Q: What surface does this 81-residue minibinder cover on its target, a nuclear transport factor 2 family protein from Bacteroidota?

The target sequence is: MKLKYALIPLIGLFYSCQTEADDTSSIDAFEKNSATVMAYLNGFQKESLDYDALFSENAIMLNTKIGATIDSIPIADIKLMDQAEWDLYDFEILGEINLLPGVNSKTKKVDGSVRYYGTWRTTKAATDSTPEIQTDVRLYESFDFDEAGKIRYQQFYGDLTASDNILEGK

The starting binder is: QSLLSAFLSRKKSEEEAESYFKSAVDKAAKAGEISEVDAKLMRRLFSKSAKRYWEGRDVTDSAFESFPGFDRDLYRRIARQ

Co-folded model of the target and the binder:
Amino acid sequence: MKLKYALIPLIGLFYSCQTEADDTSSIDAFEKNSATVMAYLNGFQKESLDYDALFSENAIMLNTKIGATIDSIPIADIKLMDQAEWDLYDFEILGEINLLPGVNSKTKKVDGSVRYYGTWRTTKAATDSTPEIQTDVRLYESFDFDEAGKIRYQQFYGDLTASDNILEGK
Amino acid sequence: QSLLSAFLSRKKSEEEAESYFKSAVDKAAKAGEISEVDAKLMRRLFSKSAKRYWEGRDVTDSAFESFPGFDRDLYRRIARQ
């Protein structure tokens, strides 16, 4: 009987701690994950990302452009896409970076995910024969994380096709 | 191996590579071989590539190939040094 009583109180304490830790854990996860998102946002502007530190091995990205597949873009392709973007353009966030905690669609509670709304300036440099071109895009990004605190899923919403067309003179 | 990657591999530091390449571009601009606008572009593209190289990332000639109108003969001449 002594073993059963010792286990029962420990199980109850663990359940109670996990319930409070889940609420605190979601806020603590948001704070930690916000640091990861800040590193991503700043690193993208500096054109220097530590993908292995920031993204899970199985990370996926959803692009919302018309004609984009809703299937995942794997991390290796994300690296190539980022390199192509940086070859053509420079990127700058306008204003302060403000991150918001995300809410789980099933539980309706904070779940450690991170939401970002902001304005991105993209610049195509001038040449001798072409002017500098800039676009300012209001962008929403959402970031979901794995248990290690790495980005597992990333989405972008914004008028990205119009920006691309302006930058390329279409 | 790209031409730019080969050039960077011959330099001992990012600072040395920056100094050498940008000085050569500045000399060419002063001599009238390249416009100041295109010289600014070449220096900017090189800075990105040098940063990538010293971060251990792959470097190709693609950044210089993505911009129409820059003088590829000047780029190649400098990068071959």

A: It covers a largely acidic patch: the target's loop around Glu47, a helix bearing Gln83 and Asp87, the strand residue Asp90, and a loop from Ala125 to Asp128. The binder's third helix makes most of the contacts. All structures and outcomes here are computed predictions, with no measured affinities behind them.

Q: Binder Ser49, in the third helix, has no steady contact with the target. Does lysine in place of Ser49 hurt binding?

A: Yes, it hurts predicted binding, so the starting design remains the incumbent, the best so far. The mutant has no reliable placement on the target, leaving no contacts to explain the loss.

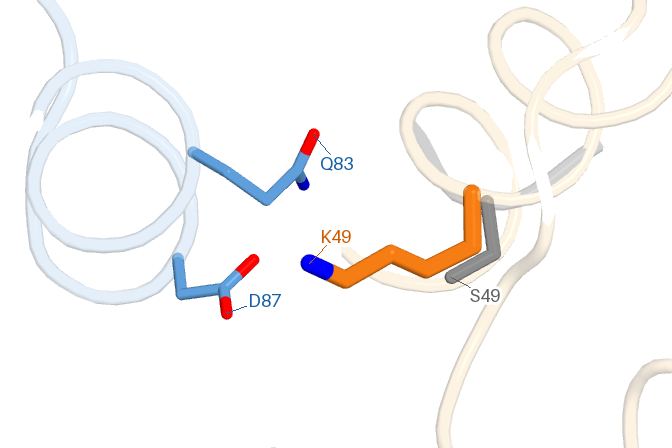
Lysine in place of Ser49 is overlaid on the earlier pose, with the old side chain gray, the new one orange, and target Gln83 and Asp87 blue. Each close-up shows one of several predicted models, with close polar atoms joined by dashes; only those that persist from model to model count as bonds in the text.

Q: Binder Arg72, in the fourth helix, also lacks a steady contact. With glutamate in place of Arg72, would binding get stronger?

A: No, it is predicted to weaken, and the binding position becomes uncertain. Reversing a positive charge may be unfavorable against an acidic patch, even from a distance.

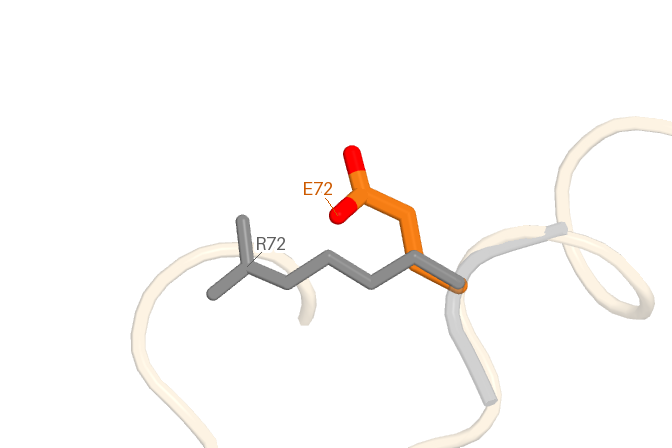
Glutamate in place of Arg72 is overlaid on the earlier pose, with no target residue near enough to draw.

Q: In the third helix, Asp38 hydrogen-bonds to the backbone of target Asp128, close to its negative charge, while Leu41 grazes target Ala125 through Thr127. Do asparagine in place of Asp38 and phenylalanine in place of Leu41 make a stronger partner?

A: Yes, a far stronger one in the prediction, and this mutant becomes the incumbent. Asn38 keeps the backbone bond and adds a hydrogen bond to the Asp128 side chain, while Phe41 rests against target Ala125 and Thr127. Elsewhere, binder Arg44 gains contact with Ala125, Arg52 loses its salt bridge to target Glu47, and Ser62 its bond to target Asp87. Relieved repulsion and fuller packing are both plausible causes, but neither swap appears alone.

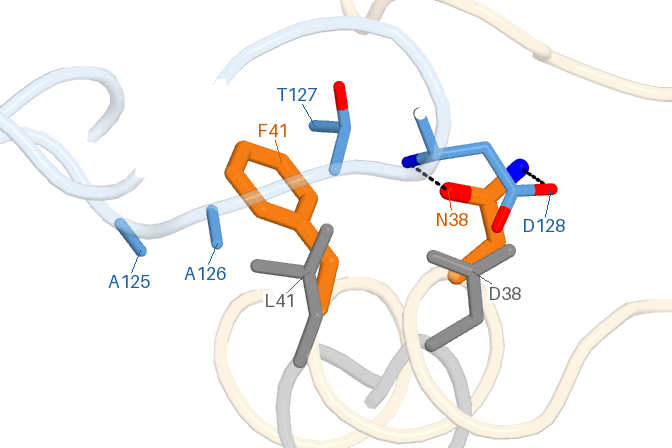
Asparagine in place of Asp38 and phenylalanine in place of Leu41 appear with target Ala125 through Asp128.

Q: Binder Glu55, in the third helix, hydrogen-bonds to target Ser48, and the binder's loop residue Asp58 brushes target Gln83. Do phenylalanine in place of Glu55 and isoleucine in place of Asp58 hurt binding?

A: Yes, predicted binding suffers badly, and no dependable arrangement emerges. Phenylalanine cannot replace the hydrogen bond to Ser48, though either swap could be responsible.

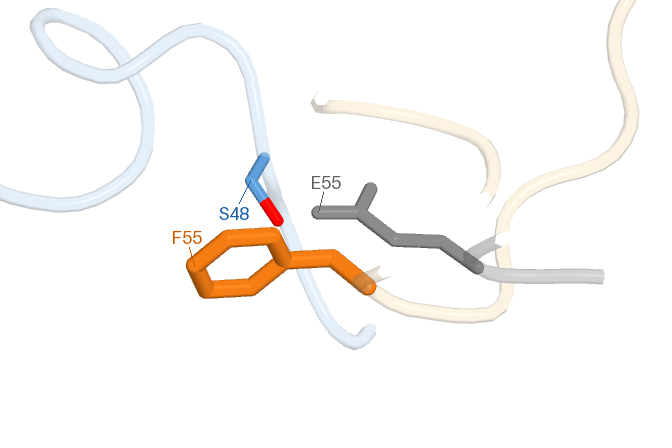
Phenylalanine in place of Glu55 appears with target Ser48.

Q: Binder Ser49 still has no steady contact. If the present incumbent carried lysine in place of Ser49, would binding get stronger?

A: Yes, it is predicted to strengthen, and the swap is kept. Lys49 forms a salt bridge with target Asp87. The same swap sets the starting design back, so perhaps Asn38 and Phe41 seat the helix well enough for this charge pair to pay off.

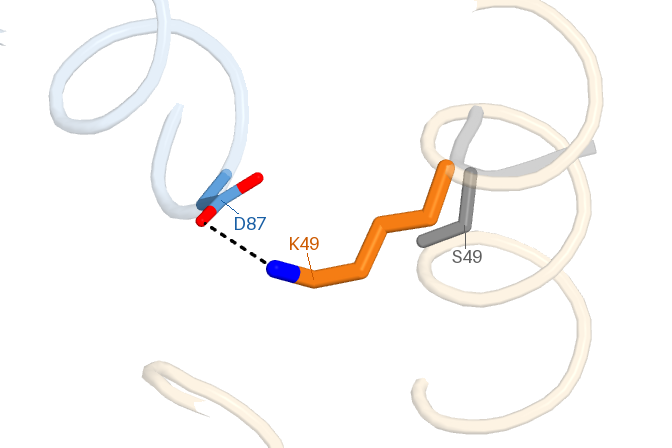
Lysine in place of Ser49 appears with target Asp87.

Q: Binder Asn38 bonds to target Asp128, and Arg52, further along the helix, touches target Gln83 and pairs with Asp87. Do tyrosine in place of Asn38 and glutamine in place of Arg52 give the target a stronger partner?

A: No, a far weaker one is predicted, with no trustworthy placement. Tyrosine may be too bulky for the Asp128 site, and neutral glutamine cannot form a salt bridge, but their effects cannot be separated.

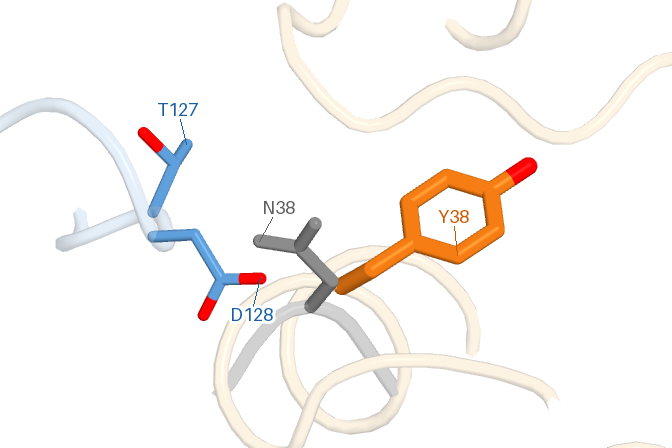
Tyrosine in place of Asn38 is overlaid on the earlier pose beside target Thr127 and Asp128.

Q: Arg57, in a binder loop, hydrogen-bonds to the backbone of target Glu47. Does asparagine in place of Arg57 hurt binding?

A: No, it helps predicted binding, making this mutant the incumbent. Asn57 gives up that bond and only skims target Lys79 and Gln83, so the contacts do not explain the gain.

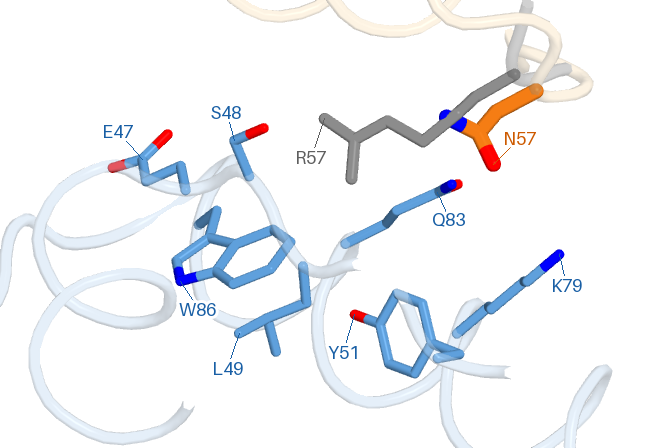
Asparagine in place of Arg57 appears with target residues including Glu47, Lys79 and Gln83.

Q: Binder Phe46 sits in the third helix without steadily touching the target. With glycine in place of Phe46, would binding get stronger?

A: No, it is predicted to weaken sharply, and the bound arrangement is uncertain. Glycine favors helices poorly, and the lost ring may support the binder's own core, so the damage is probably to the fold.

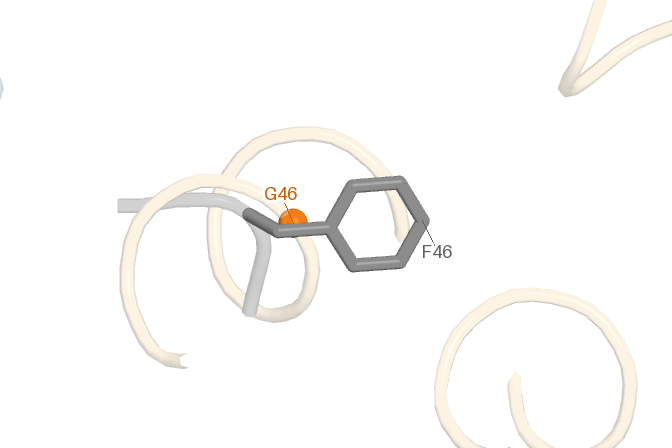
Glycine in place of Phe46 is overlaid on the earlier pose, with no target residue near enough to draw.

Q: Binder Phe41 lies against target Ala125 and Thr127, while Ser66, in a binder loop, has no steady contact. Do asparagine in place of Phe41 and alanine in place of Ser66 make a stronger partner?

A: No, the modelled partner is far weaker. Asn41 hydrogen-bonds to the backbone of target Ala126, and Ala66 just reaches target Leu88. Binder Val37 and Asn38 lose their close fit against target Ala126 and Asp128, respectively. The hold on that loop seems to loosen, though this mutant alone cannot show which swap matters.

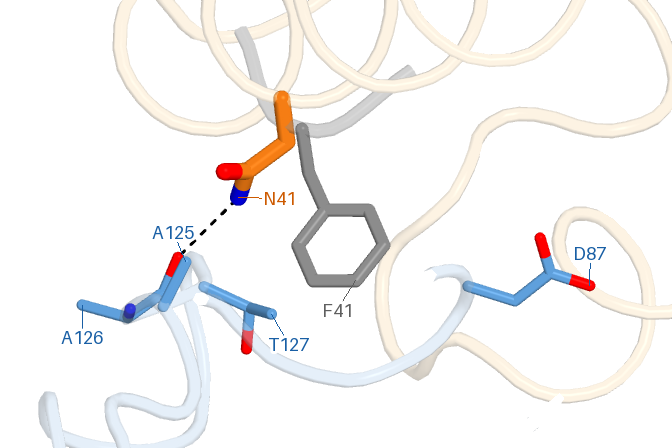
Asparagine in place of Phe41, from the double mutant, appears with target Asp87 and Ala125 through Thr127.

Q: Does asparagine in place of Phe41 hurt on its own, removing just the ring that meets target Ala125 and Thr127?

A: Yes, it hurts predicted binding, though less than the pair does. Asn41 again bonds to the Ala126 backbone, and binder Phe67 gains contact with target Leu88. Apparently a hydrogen bond cannot replace the ring's broad contact. The comparison also suggests that Ala66 adds to the double mutant's loss.

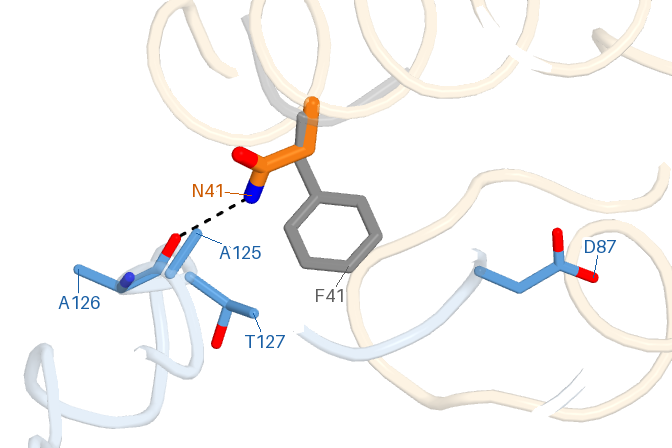
Asparagine in place of Phe41, as a single swap, appears with target Asp87 and Ala125 through Thr127.

Q: In the third helix, Leu45 leans on target Asp87, and Arg52 engages target Gln83 and Asp87. Do isoleucine in place of Leu45 and tyrosine in place of Arg52 make a stronger partner than the incumbent?

A: No, a weaker one is predicted. Ile45 still meets Asp87, and Tyr52 lies against target Gln83 and Trp86. Binder Lys49 and the backbones of Asp58 and Thr60 gain hydrogen bonds to Gln83. However, position 52 loses its salt bridge and Phe41 its contact with target Ala125. Those losses may outweigh the gains, and isoleucine also suits helices less well than leucine.

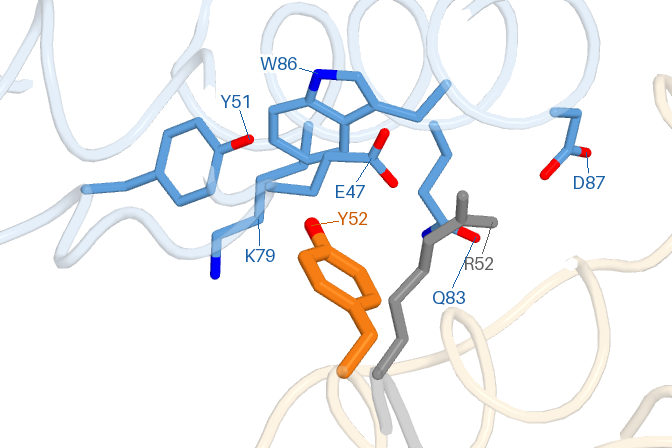
Tyrosine in place of Arg52 appears with target residues including Gln83, Trp86 and Asp87.

Q: Binder Asn38 bonds to target Asp128, and Lys51, on the same helix, to the backbone of target Lys46. Do threonine in place of Asn38 and isoleucine in place of Lys51 hurt binding?

A: Yes, the predicted loss is large, and the mutant finds no convincing position. Threonine may be too short to reproduce asparagine's bonds, and isoleucine's side chain cannot donate any. Either could contribute.

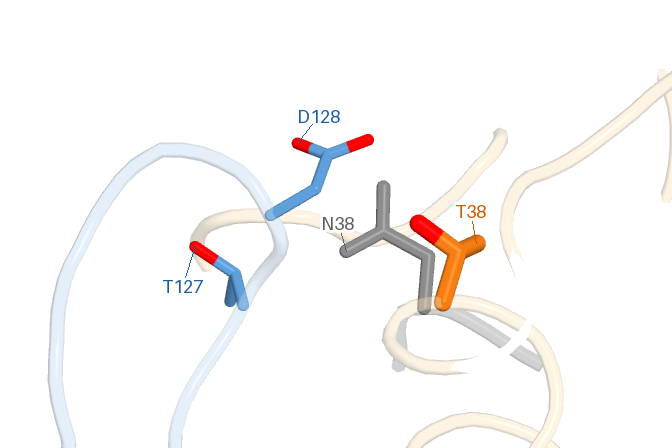
Threonine in place of Asn38 is overlaid on the earlier pose beside target Thr127 and Asp128.

Q: Ser35, in the binder loop before the third helix, also hydrogen-bonds to target Asp128. With glutamine in place of Ser35, would binding get stronger?

A: No, it is expected to weaken greatly, and the placement is unreliable. Glutamine can donate hydrogen bonds too, so its extra length is the likelier problem.

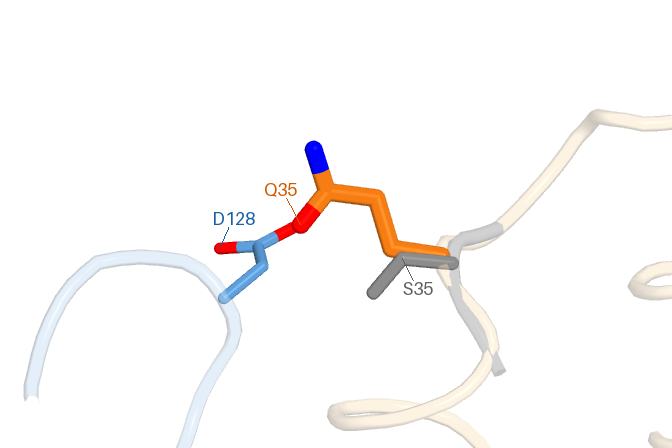
Glutamine in place of Ser35 is overlaid on the earlier pose beside target Asp128.

Q: Does phenylalanine in place of Asn38, which bonds to both the backbone and side chain of target Asp128, make a stronger partner?

A: No, a much weaker one is predicted, without a credible bound arrangement. This swap isolates position 38, where a large nonpolar ring probably both forfeits the hydrogen bonds and crowds the loop.

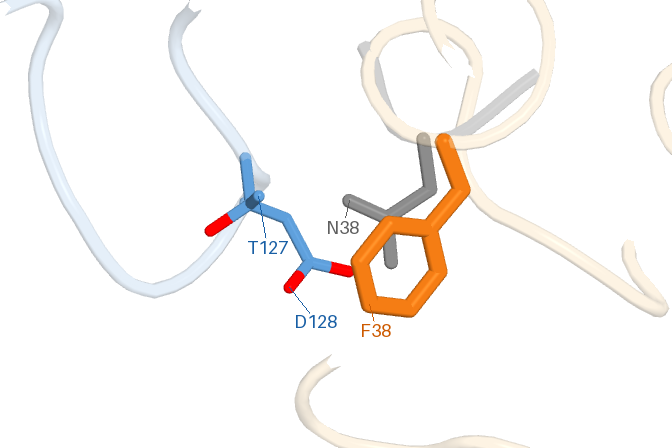
Phenylalanine in place of Asn38 is overlaid on the earlier pose beside target Thr127 and Asp128.

Q: Binder Lys48, in the third helix, forms salt bridges with target Glu47 and Asp90 and hydrogen-bonds to the backbones of target Trp86 and Tyr89. Does histidine in place of Lys48 hurt binding?

A: Yes, predicted binding falls steeply, and the binder's position is in doubt. Histidine is shorter and mostly uncharged, so it probably can neither reach nor satisfy that cluster of oxygens.

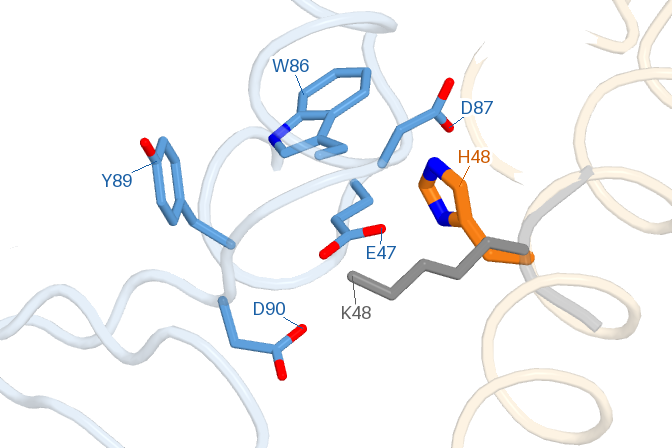
Histidine in place of Lys48 is overlaid on the earlier pose among target Glu47, Trp86, Asp87, Tyr89 and Asp90.

Q: Binder Arg52 meets target Gln83 and Asp87, and Glu55 bonds to target Ser48. With histidine in place of Arg52 and tryptophan in place of Glu55, would binding get stronger?

A: No, modelled binding is far weaker, with no well-defined complex. Trading flexible, charged side chains for rings plausibly breaks both the salt bridge and the hydrogen bond, though each swap's share is unknown.

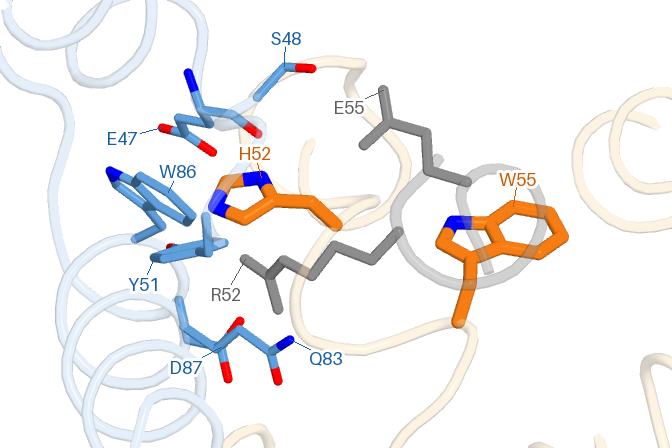
Histidine in place of Arg52 and tryptophan in place of Glu55 are overlaid on the earlier pose near target Ser48, Gln83 and Asp87.

Q: The binder's loop residue Asp58 makes only glancing contact with target Gln83. Does phenylalanine in place of Asp58 give the target a stronger partner?

A: No, a far weaker one in the prediction. Phe58 settles against target Leu80 and Gln83, and its backbone hydrogen-bonds to Gln83, so the added contacts leave the loss unexplained.

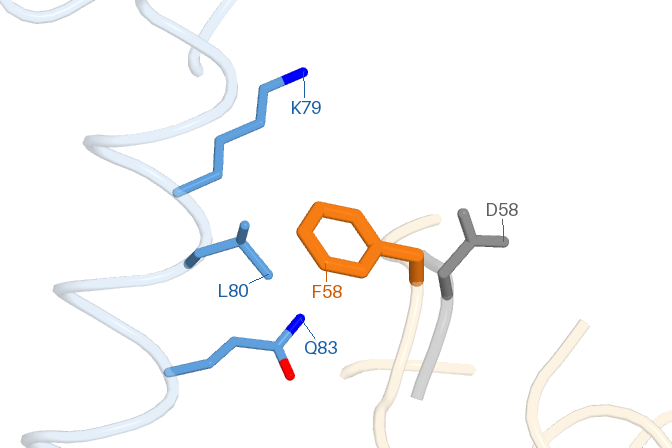
Phenylalanine in place of Asp58 appears with target Lys79, Leu80 and Gln83.

Q: Which design comes out best overall?

A: The incumbent carrying Asn38, Phe41, Lys49 and Asn57. It is predicted to bind far better than the start, and its interface is modelled with confidence.

Its sequence is: QSLLSAFLSRKKSEEEAESYFKSAVDKAAKAGEISEVNAKFMRRLFSKKAKRYWEGNDVTDSAFESFPGFDRDLYRRIARQ

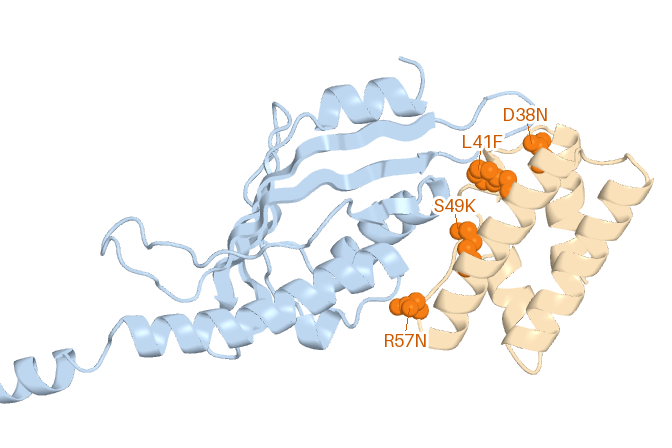
The whole final complex shows the target in pale blue, the binder in pale orange, and side chains that differ from the start as orange spheres.

Q: What does this target want from a binder?

A: The predictions favor a helix presenting long, positive side chains to the acidic patch: Lys48 for target Glu47 and Asp90, Arg44 for Asp90, and Lys49 and Arg52 for target Asp87. At target Asp128 they favor compact, neutral hydrogen-bond donors, Ser35 and Asn38, with the Phe41 ring nearby on target Ala125 and Thr127. Binder Lys51 and Glu55 add hydrogen bonds, though neither is changed alone, and asparagine is preferred to arginine at position 57.

They disfavor bulky side chains beside Asp128, replacing the helix's charged contacts with rings, and a hydrophobic residue at binder position 58, even when it adds contacts. They also favor keeping binder Phe46 and Arg72, which appear to matter without steadily touching the target.